Substitutions in an antibody Fv against ferredoxin

The target is ferredoxin: MGDRWHVEVDRSVCIGSAQCVHHAPDGFRLDTGRQSHPADPETDANESILAAAESCPVEAIVITLLGSGEPVFPPEE

The starting Fv, numbered sequentially along each chain: VH: DVQLQESGPSLVKPSQTLSLTCSVTGDSIRRRGWSWIRKFPGNRLEYMGYVRRYGGNTYNPSLKSRISITRDTSKNQYYLDLNSVTTEDTATYYCANTHRGYWGQGTLVTVSA VL: DIVLTQSPATLSVTPGNSVSLSCRASQSIYESLHWYQQKSHESPRLLIKAADILESGIPSRFSGSGSGTDFTLSINSVETEDFGMYFCQQFVKHLMTFGGGTKLEIK

The two are predicted to dock like this:
Amino acid sequence: MGDRWHVEVDRSVCIGSAQCVHHAPDGFRLDTGRQSHPADPETDANESILAAAESCPVEAIVITLLGSGEPVFPPEE
Amino acid sequence: DVQLQESGPSLVKPSQTLSLTCSVTGDSIRRRGWSWIRKFPGNRLEYMGYVRRYGGNTYNPSLKSRISITRDTSKNQYYLDLNSVTTEDTATYYCANTHRGYWGQGTLVTVSA
Amino acid sequence: DIVLTQSPATLSVTPGNSVSLSCRASQSIYESLHWYQQKSHESPRLLIKAADILESGIPSRFSGSGSGTDFTLSINSVETEDFGMYFCQQFVKHLMTFGGGTKLEIK
């Protein structure tokens, strides 16, 4: 039970980091150019997906609440 | 076309604070994280710290008690303050985003009595 | 801290020959490694992203390989413009580190 998330990876800043896959192997995959993609861009709230977003050194991952669009990560400034 | 430019003093006395500015054009500093890196005599590079897109910082532990990296999104600038400098802080200082290959031209700062 | 050890410290080469530069990490960094070139009086220039992705505008004689702890930058048929310092940089965690560098010089 929990919120539903929209997960997006900004491909303009994605540079082949495998950290997302290591933190959330069911939540992300790498393409042939080793860019990270969400496995399912609409998913249940997941601590491993949030940890992947928080640990990304290039800050490429954005998470919003499904439906409302309110930010989950990064927090609003 | 993103450009970074360091500005600040070229000579600082020991025990003073070294303060540098990075001016960024062609991109909004809100959209990315930004770093300070220095090159010592002898060609050794040191990653000093990073201000994150959402405002948090990560600092090199060897500098953590002396370093502050801040930003002003309205001026599209970010800053380095390094307190209590010694002659060992003499280096060329760069502002950068190392993931996109964006670097300023570098500024030599000499710490000397 | 993740320590990156570059070898050799200095590499002398005759233009036209090919070389390989090594970067070894103290623990696995997966593919999270950049290669940089720095010539005298210039800013660092990004060559290779994430172990093996050639940066736009970089000549194809440059290539990268490796994952985990062992990484190689290869320069096929070195040109005179290639002499200078080469650095690896890891980005597995928010605290990034550089290797000590390899100086590529004319033999």

All structures and outcomes here come from computed predictions, not from measurements.

How do heavy-chain arginine 52 to tyrosine and tyrosine 54 to isoleucine together affect complex formation? It is predicted to be disfavoured. Originally, Arg52 grazes target Glu59 and Tyr54 rests against target Phe73 and Pro74. The mutant cannot be placed reliably, and neither substitution can be blamed alone.

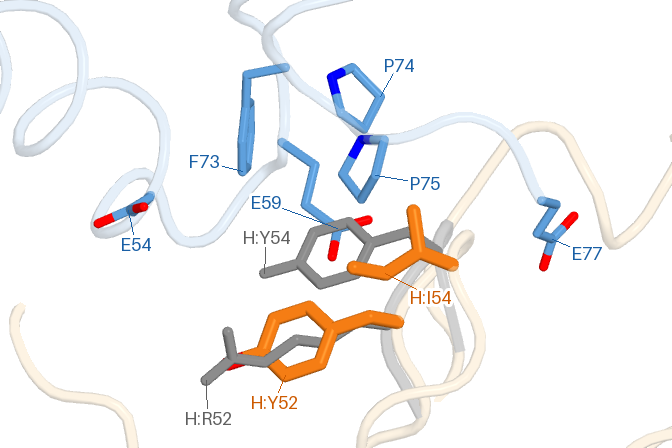
Heavy-chain arginine 52 to tyrosine and tyrosine 54 to isoleucine, with old side chains gray, new ones orange, and target residues including Glu59, Phe73 and Pro74 blue. Here and below, any dashes link polar atoms that lie close in one sampled model; the description keeps to bonds found in a majority of the models.

Is heavy-chain tyrosine 54 to arginine worth pursuing? No, it is predicted to bind worse. The mutant has no dependable pose, but a flexible, charged side chain probably suits the nonpolar target Phe73 and Pro74 less well than a ring does.

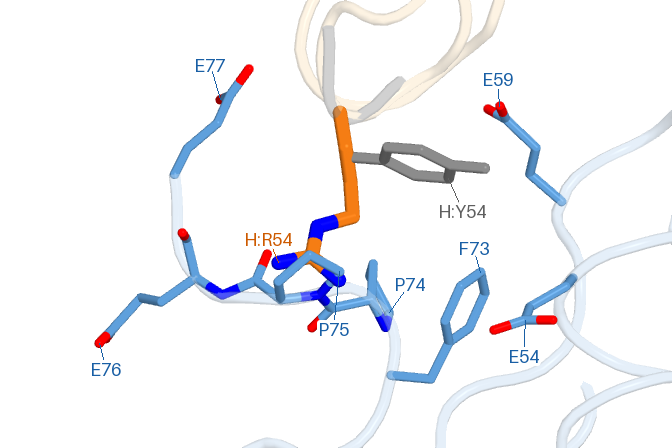
Heavy-chain tyrosine 54 to arginine, with target Glu59, Phe73 and Pro74.

Would you keep or drop heavy-chain tyrosine 54 to arginine combined with light-chain phenylalanine 91 to tyrosine? Drop it; predicted binding suffers. Phe91 lies against target Ile15 and Pro57, and the new contacts are uncertain. Since the arginine is unfavourable alone, this says little about Tyr91.

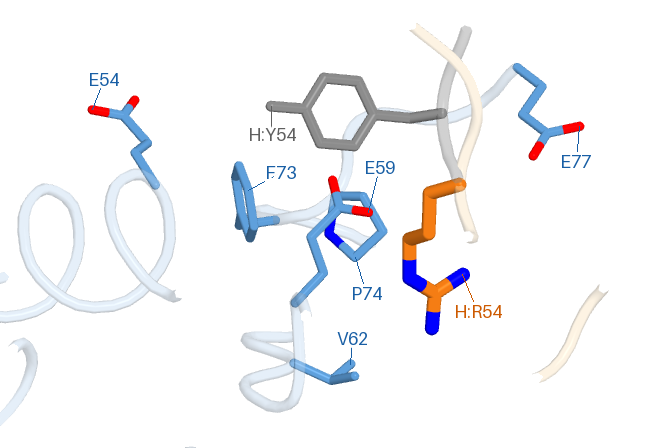
Heavy-chain tyrosine 54 to arginine, with target Val62, Phe73 and Pro74.

Where does heavy-chain arginine 52 to lysine land relative to the best design so far? Below it, in the prediction. Arg52 only brushes target Glu59 and lysine retains the positive charge, so without a reliable mutant structure the contacts leave this unexplained.

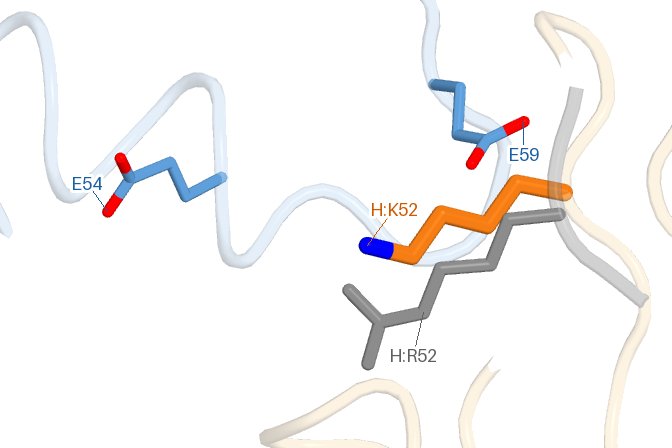
Heavy-chain arginine 52 to lysine, with target Glu54 and Glu59.

Is the binder improved by heavy-chain tyrosine 54 to arginine with light-chain alanine 50 to glycine? It appears not; modelled binding worsens, and no clear pose emerges. Ala50 hydrogen-bonds to target Arg34 through its backbone, which glycine could also do. The arginine may be enough to explain the decline.

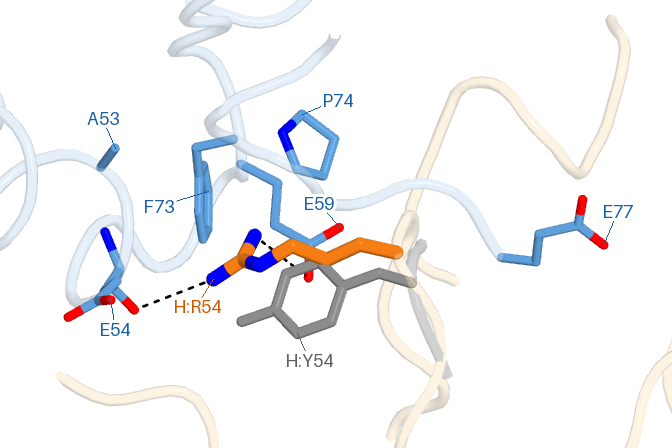
Heavy-chain tyrosine 54 to arginine, with target Glu59, Phe73 and Pro74.

Would light-chain isoleucine 53 to leucine with valine 92 to tyrosine make binding weaker or stronger? Stronger, the prediction suggests, and both are carried forward. Ile53 only skims target Ile15, Gly33 and Arg34, whereas Leu53 settles against Gly16 and Arg34. Tyr92 keeps valine's backbone hydrogen bond to target Gln19 and adds packing against the helical Gln19 and His23. Elsewhere, light-chain Glu31 gains a hydrogen bond to target His22, while heavy-chain Tyr54 leaves target Phe73. Fuller packing probably helps, though either substitution could be responsible.

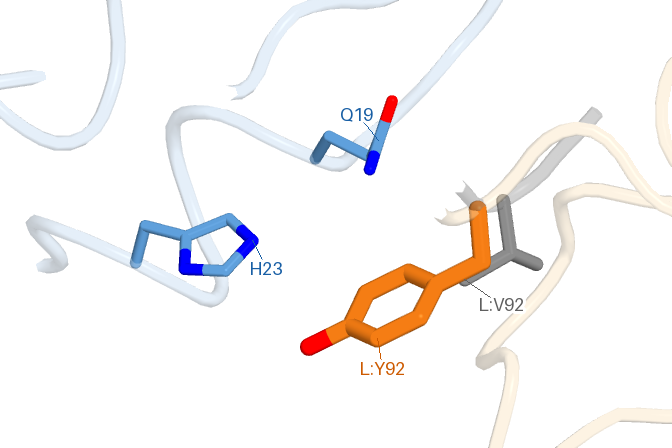
Light-chain valine 92 to tyrosine, with target Gln19 and His23.

What does light-chain histidine 94 to glutamine do to complex formation? It is predicted to be disfavoured. Gln94 preserves the hydrogen bond to the backbone of target Glu54 but loses histidine's packing against Ser55 and Pro57. Light-chain Tyr92 also parts from target His23. The hydrogen bond alone seems insufficient to replace the ring.

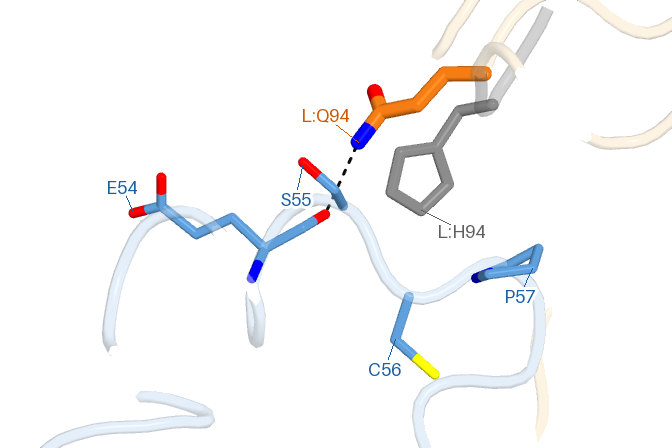
Light-chain histidine 94 to glutamine, with target Glu54, Ser55 and Pro57.

Is heavy-chain tyrosine 50 to phenylalanine with light-chain phenylalanine 91 to leucine worth pursuing? No, weaker binding is expected. Tyr50 makes only glancing contact with target Pro57, while Phe91 sits against Ile15, Ser17 and Pro57. Removing the ring at 91 may be costly, but the mutant's pose is uncertain and the two effects cannot be separated.

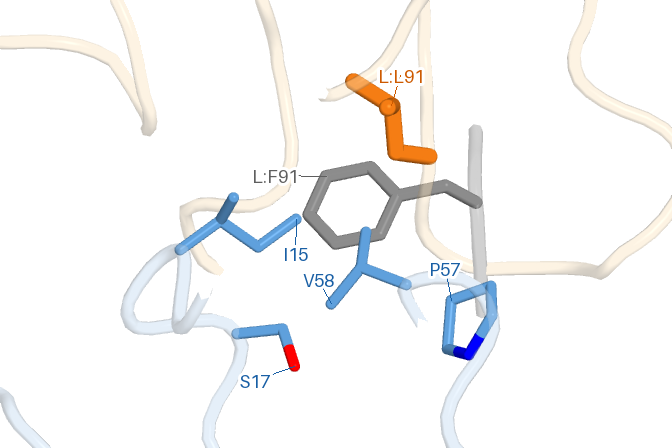
Light-chain phenylalanine 91 to leucine, with target Ile15, Ser17 and Pro57.

Would you keep or drop light-chain histidine 94 to valine? Drop it; computed binding suffers. No trustworthy structure results, but valine's side chain cannot hydrogen-bond to the backbone of target Glu54 and probably covers Ser55 and Pro57 less well than histidine.

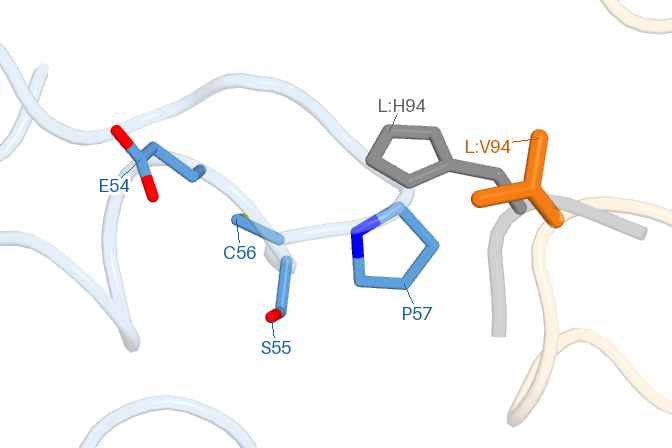
Light-chain histidine 94 to valine, with target Glu54, Ser55 and Pro57.

Where does light-chain phenylalanine 91 to tryptophan land relative to the best design so far? Far below it in predicted binding. The double ring may be too bulky for phenylalanine's place against target Ile15, Ser17 and Pro57, although there is no reliable pose to confirm a clash.

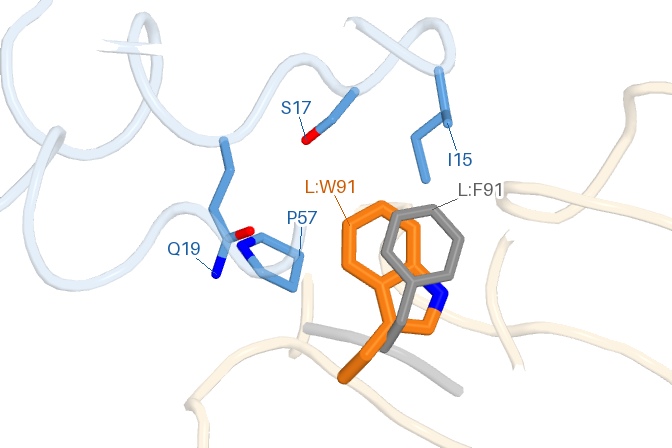
Light-chain phenylalanine 91 to tryptophan, with target Ile15, Ser17 and Pro57.

Is the binder improved by heavy-chain arginine 32 to leucine with tyrosine 54 to phenylalanine? It appears so in the prediction, and both are carried forward. Arg32 just reaches target Ser12, and Leu32 has no consistent target contact. Tyr54 lies against target Glu59 and Pro74; Phe54 keeps both, regains Phe73 and hydrogen-bonds through its backbone to Glu59. Heavy-chain Arg53 gains a hydrogen bond to that glutamate's backbone, while light-chain Tyr92 loses target His23. Shedding the hydroxyl may seat the ring better, but Leu32 could also contribute.

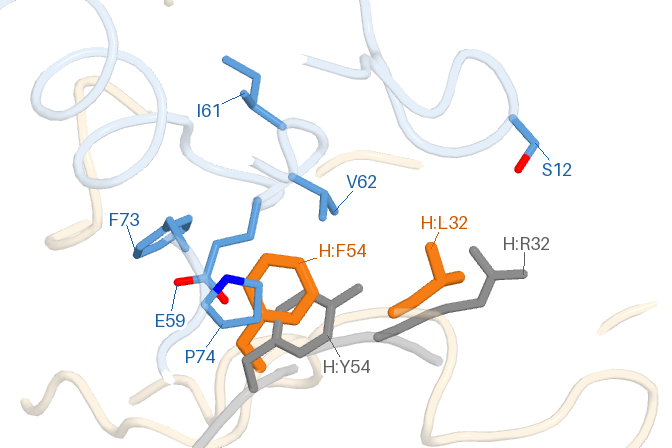
Heavy-chain arginine 32 to leucine and tyrosine 54 to phenylalanine, with target Ser12, Glu59, Phe73 and Pro74.

How do heavy-chain phenylalanine 54 to tyrosine and light-chain histidine 94 to tyrosine affect complex formation? It is predicted to be disfavoured. Tyr54 retains target Phe73 but loses Glu59 and Pro74. Tyr94 keeps histidine's contacts with target Glu54, Ser55 and Pro57 and adds a hydrogen bond to the Cys56 backbone, but also loses Glu59. The salt bridge from heavy-chain Arg52 to Glu59 disappears, as does heavy-chain Arg53's packing against target Val13. A looser hold on Glu59 plausibly explains the combined result.

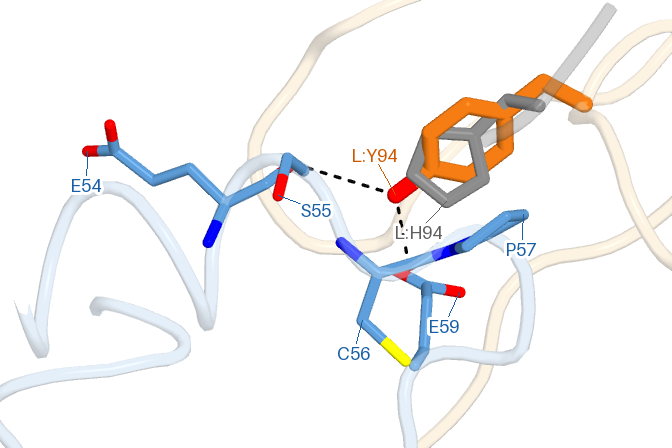
Light-chain histidine 94 to tyrosine, with target Glu54, Cys56, Pro57 and Glu59.

Is heavy-chain phenylalanine 54 to leucine worth pursuing? No, it is predicted to bind worse. Leu54 maintains the contacts with target Glu59 and Pro74 but misses Phe73, suggesting that an aromatic ring's reach matters beyond hydrophobicity. Also lost are heavy-chain Arg52's salt bridge to target Glu59, heavy-chain Arg100's hydrogen bond to target Val13 and light-chain Phe91's contact with target Ser17.

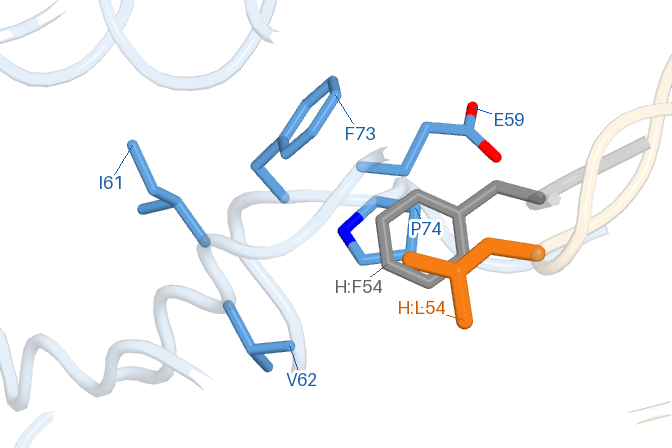
Heavy-chain phenylalanine 54 to leucine, with target Glu59, Phe73 and Pro74.

Would you keep or drop light-chain phenylalanine 91 to tyrosine by itself? Keep it; predicted binding improves greatly, making this the best design so far. Tyr91 retains the packing against target Ile15 and Pro57 and the backbone hydrogen bond to Gln19, but loses Ser17. Its hydroxyl has no evident partner, so the benefit may be indirect. Heavy-chain Arg100 now meets target Ile15, light-chain Tyr92 regains target His23, and target Arg34 forms a salt bridge with light-chain Glu31 in place of its bonds to light-chain Ala50 and Asp52. Heavy-chain Arg53's backbone loses its hydrogen bond to target Glu59.

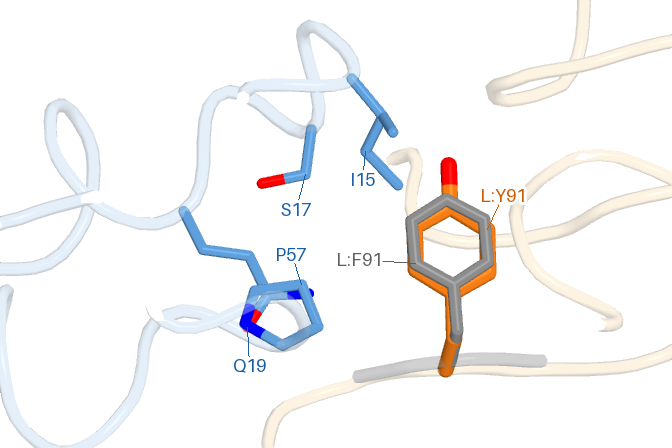
Light-chain phenylalanine 91 to tyrosine, with target Ile15, Ser17, Gln19 and Pro57.

Where does heavy-chain arginine 100 to histidine land relative to the best design so far? Far below it, as modelled. Arg100 hydrogen-bonds to the backbones of target Ser12 and Val13; the shorter histidine reaches only the latter, though it still contacts Ile15. The salt bridges from heavy-chain Arg52 to target Glu59 and light-chain Glu31 to target Arg34 vanish, along with light-chain Tyr92's contact with target His23. New contacts from heavy-chain Leu32 and Arg53 to target Val13 and Glu59, respectively, apparently cannot compensate.

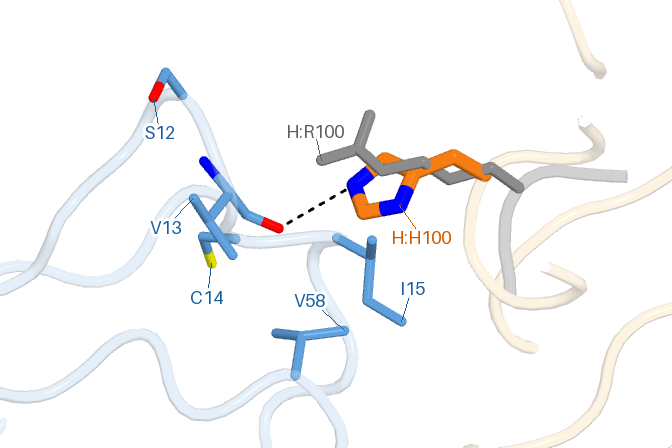
Heavy-chain arginine 100 to histidine, with target Ser12, Val13 and Ile15.

Would heavy-chain arginine 100 to histidine with light-chain tyrosine 30 to leucine make binding weaker or stronger? Much weaker, by prediction. Leu30 rests against target His22 as tyrosine does, while His100 again misses target Ser12. The same heavy-chain contacts appear, but light-chain Glu31, Tyr91 and Tyr92 lose their links to target Arg34, Gln19 and His23, respectively. His100 alone is very costly, so the effect of Leu30 is unclear.

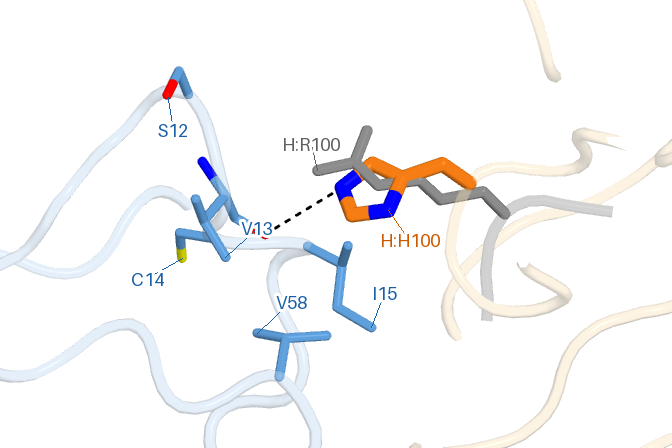
Heavy-chain arginine 100 to histidine, with target Ser12, Val13, Ile15 and Val58.

The best design overall carries heavy-chain Leu32 and Phe54 with light-chain Leu53, Tyr91 and Tyr92. It has a confidently modelled interface and is predicted to bind far better than the start.

Its sequence: VH: DVQLQESGPSLVKPSQTLSLTCSVTGDSIRRLGWSWIRKFPGNRLEYMGYVRRFGGNTYNPSLKSRISITRDTSKNQYYLDLNSVTTEDTATYYCANTHRGYWGQGTLVTVSA VL: DIVLTQSPATLSVTPGNSVSLSCRASQSIYESLHWYQQKSHESPRLLIKAADLLESGIPSRFSGSGSGTDFTLSINSVETEDFGMYFCQQYYKHLMTFGGGTKLEIK

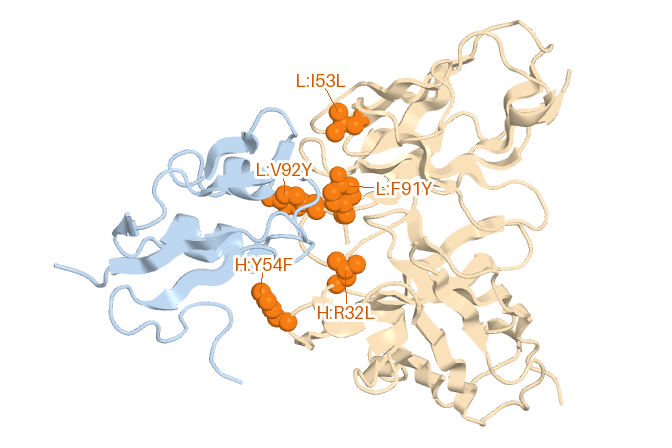
The final complex, with the target pale blue, the binder pale orange and side chains that differ from the start as orange spheres.

Against this ferredoxin, the predictions favour well-fitted aromatic rings: phenylalanine at heavy-chain 54 against target Glu59, Phe73 and Pro74, tyrosine at light-chain 91 against target Ile15 and Pro57, and histidine at light-chain 94, which both covers target Pro57 and bonds to the Glu54 backbone. Light-chain Tyr92, against target Gln19 and His23, and light-chain Leu53, against target Arg34, are favoured as a pair.

They also favour charged side chains with enough reach: heavy-chain Arg100 for the backbone of target Ser12 and Val13, and heavy-chain Arg52, which ends up bridged to target Glu59. Salt bridges from heavy-chain Arg53 to target Asp10 and light-chain Glu31 to target Arg34 add to the modelled interface, though neither position is varied.

The predictions argue against arginine or leucine at heavy-chain 54, lysine at heavy-chain 52, glutamine or valine at light-chain 94, and especially tryptophan at light-chain 91 or histidine at heavy-chain 100.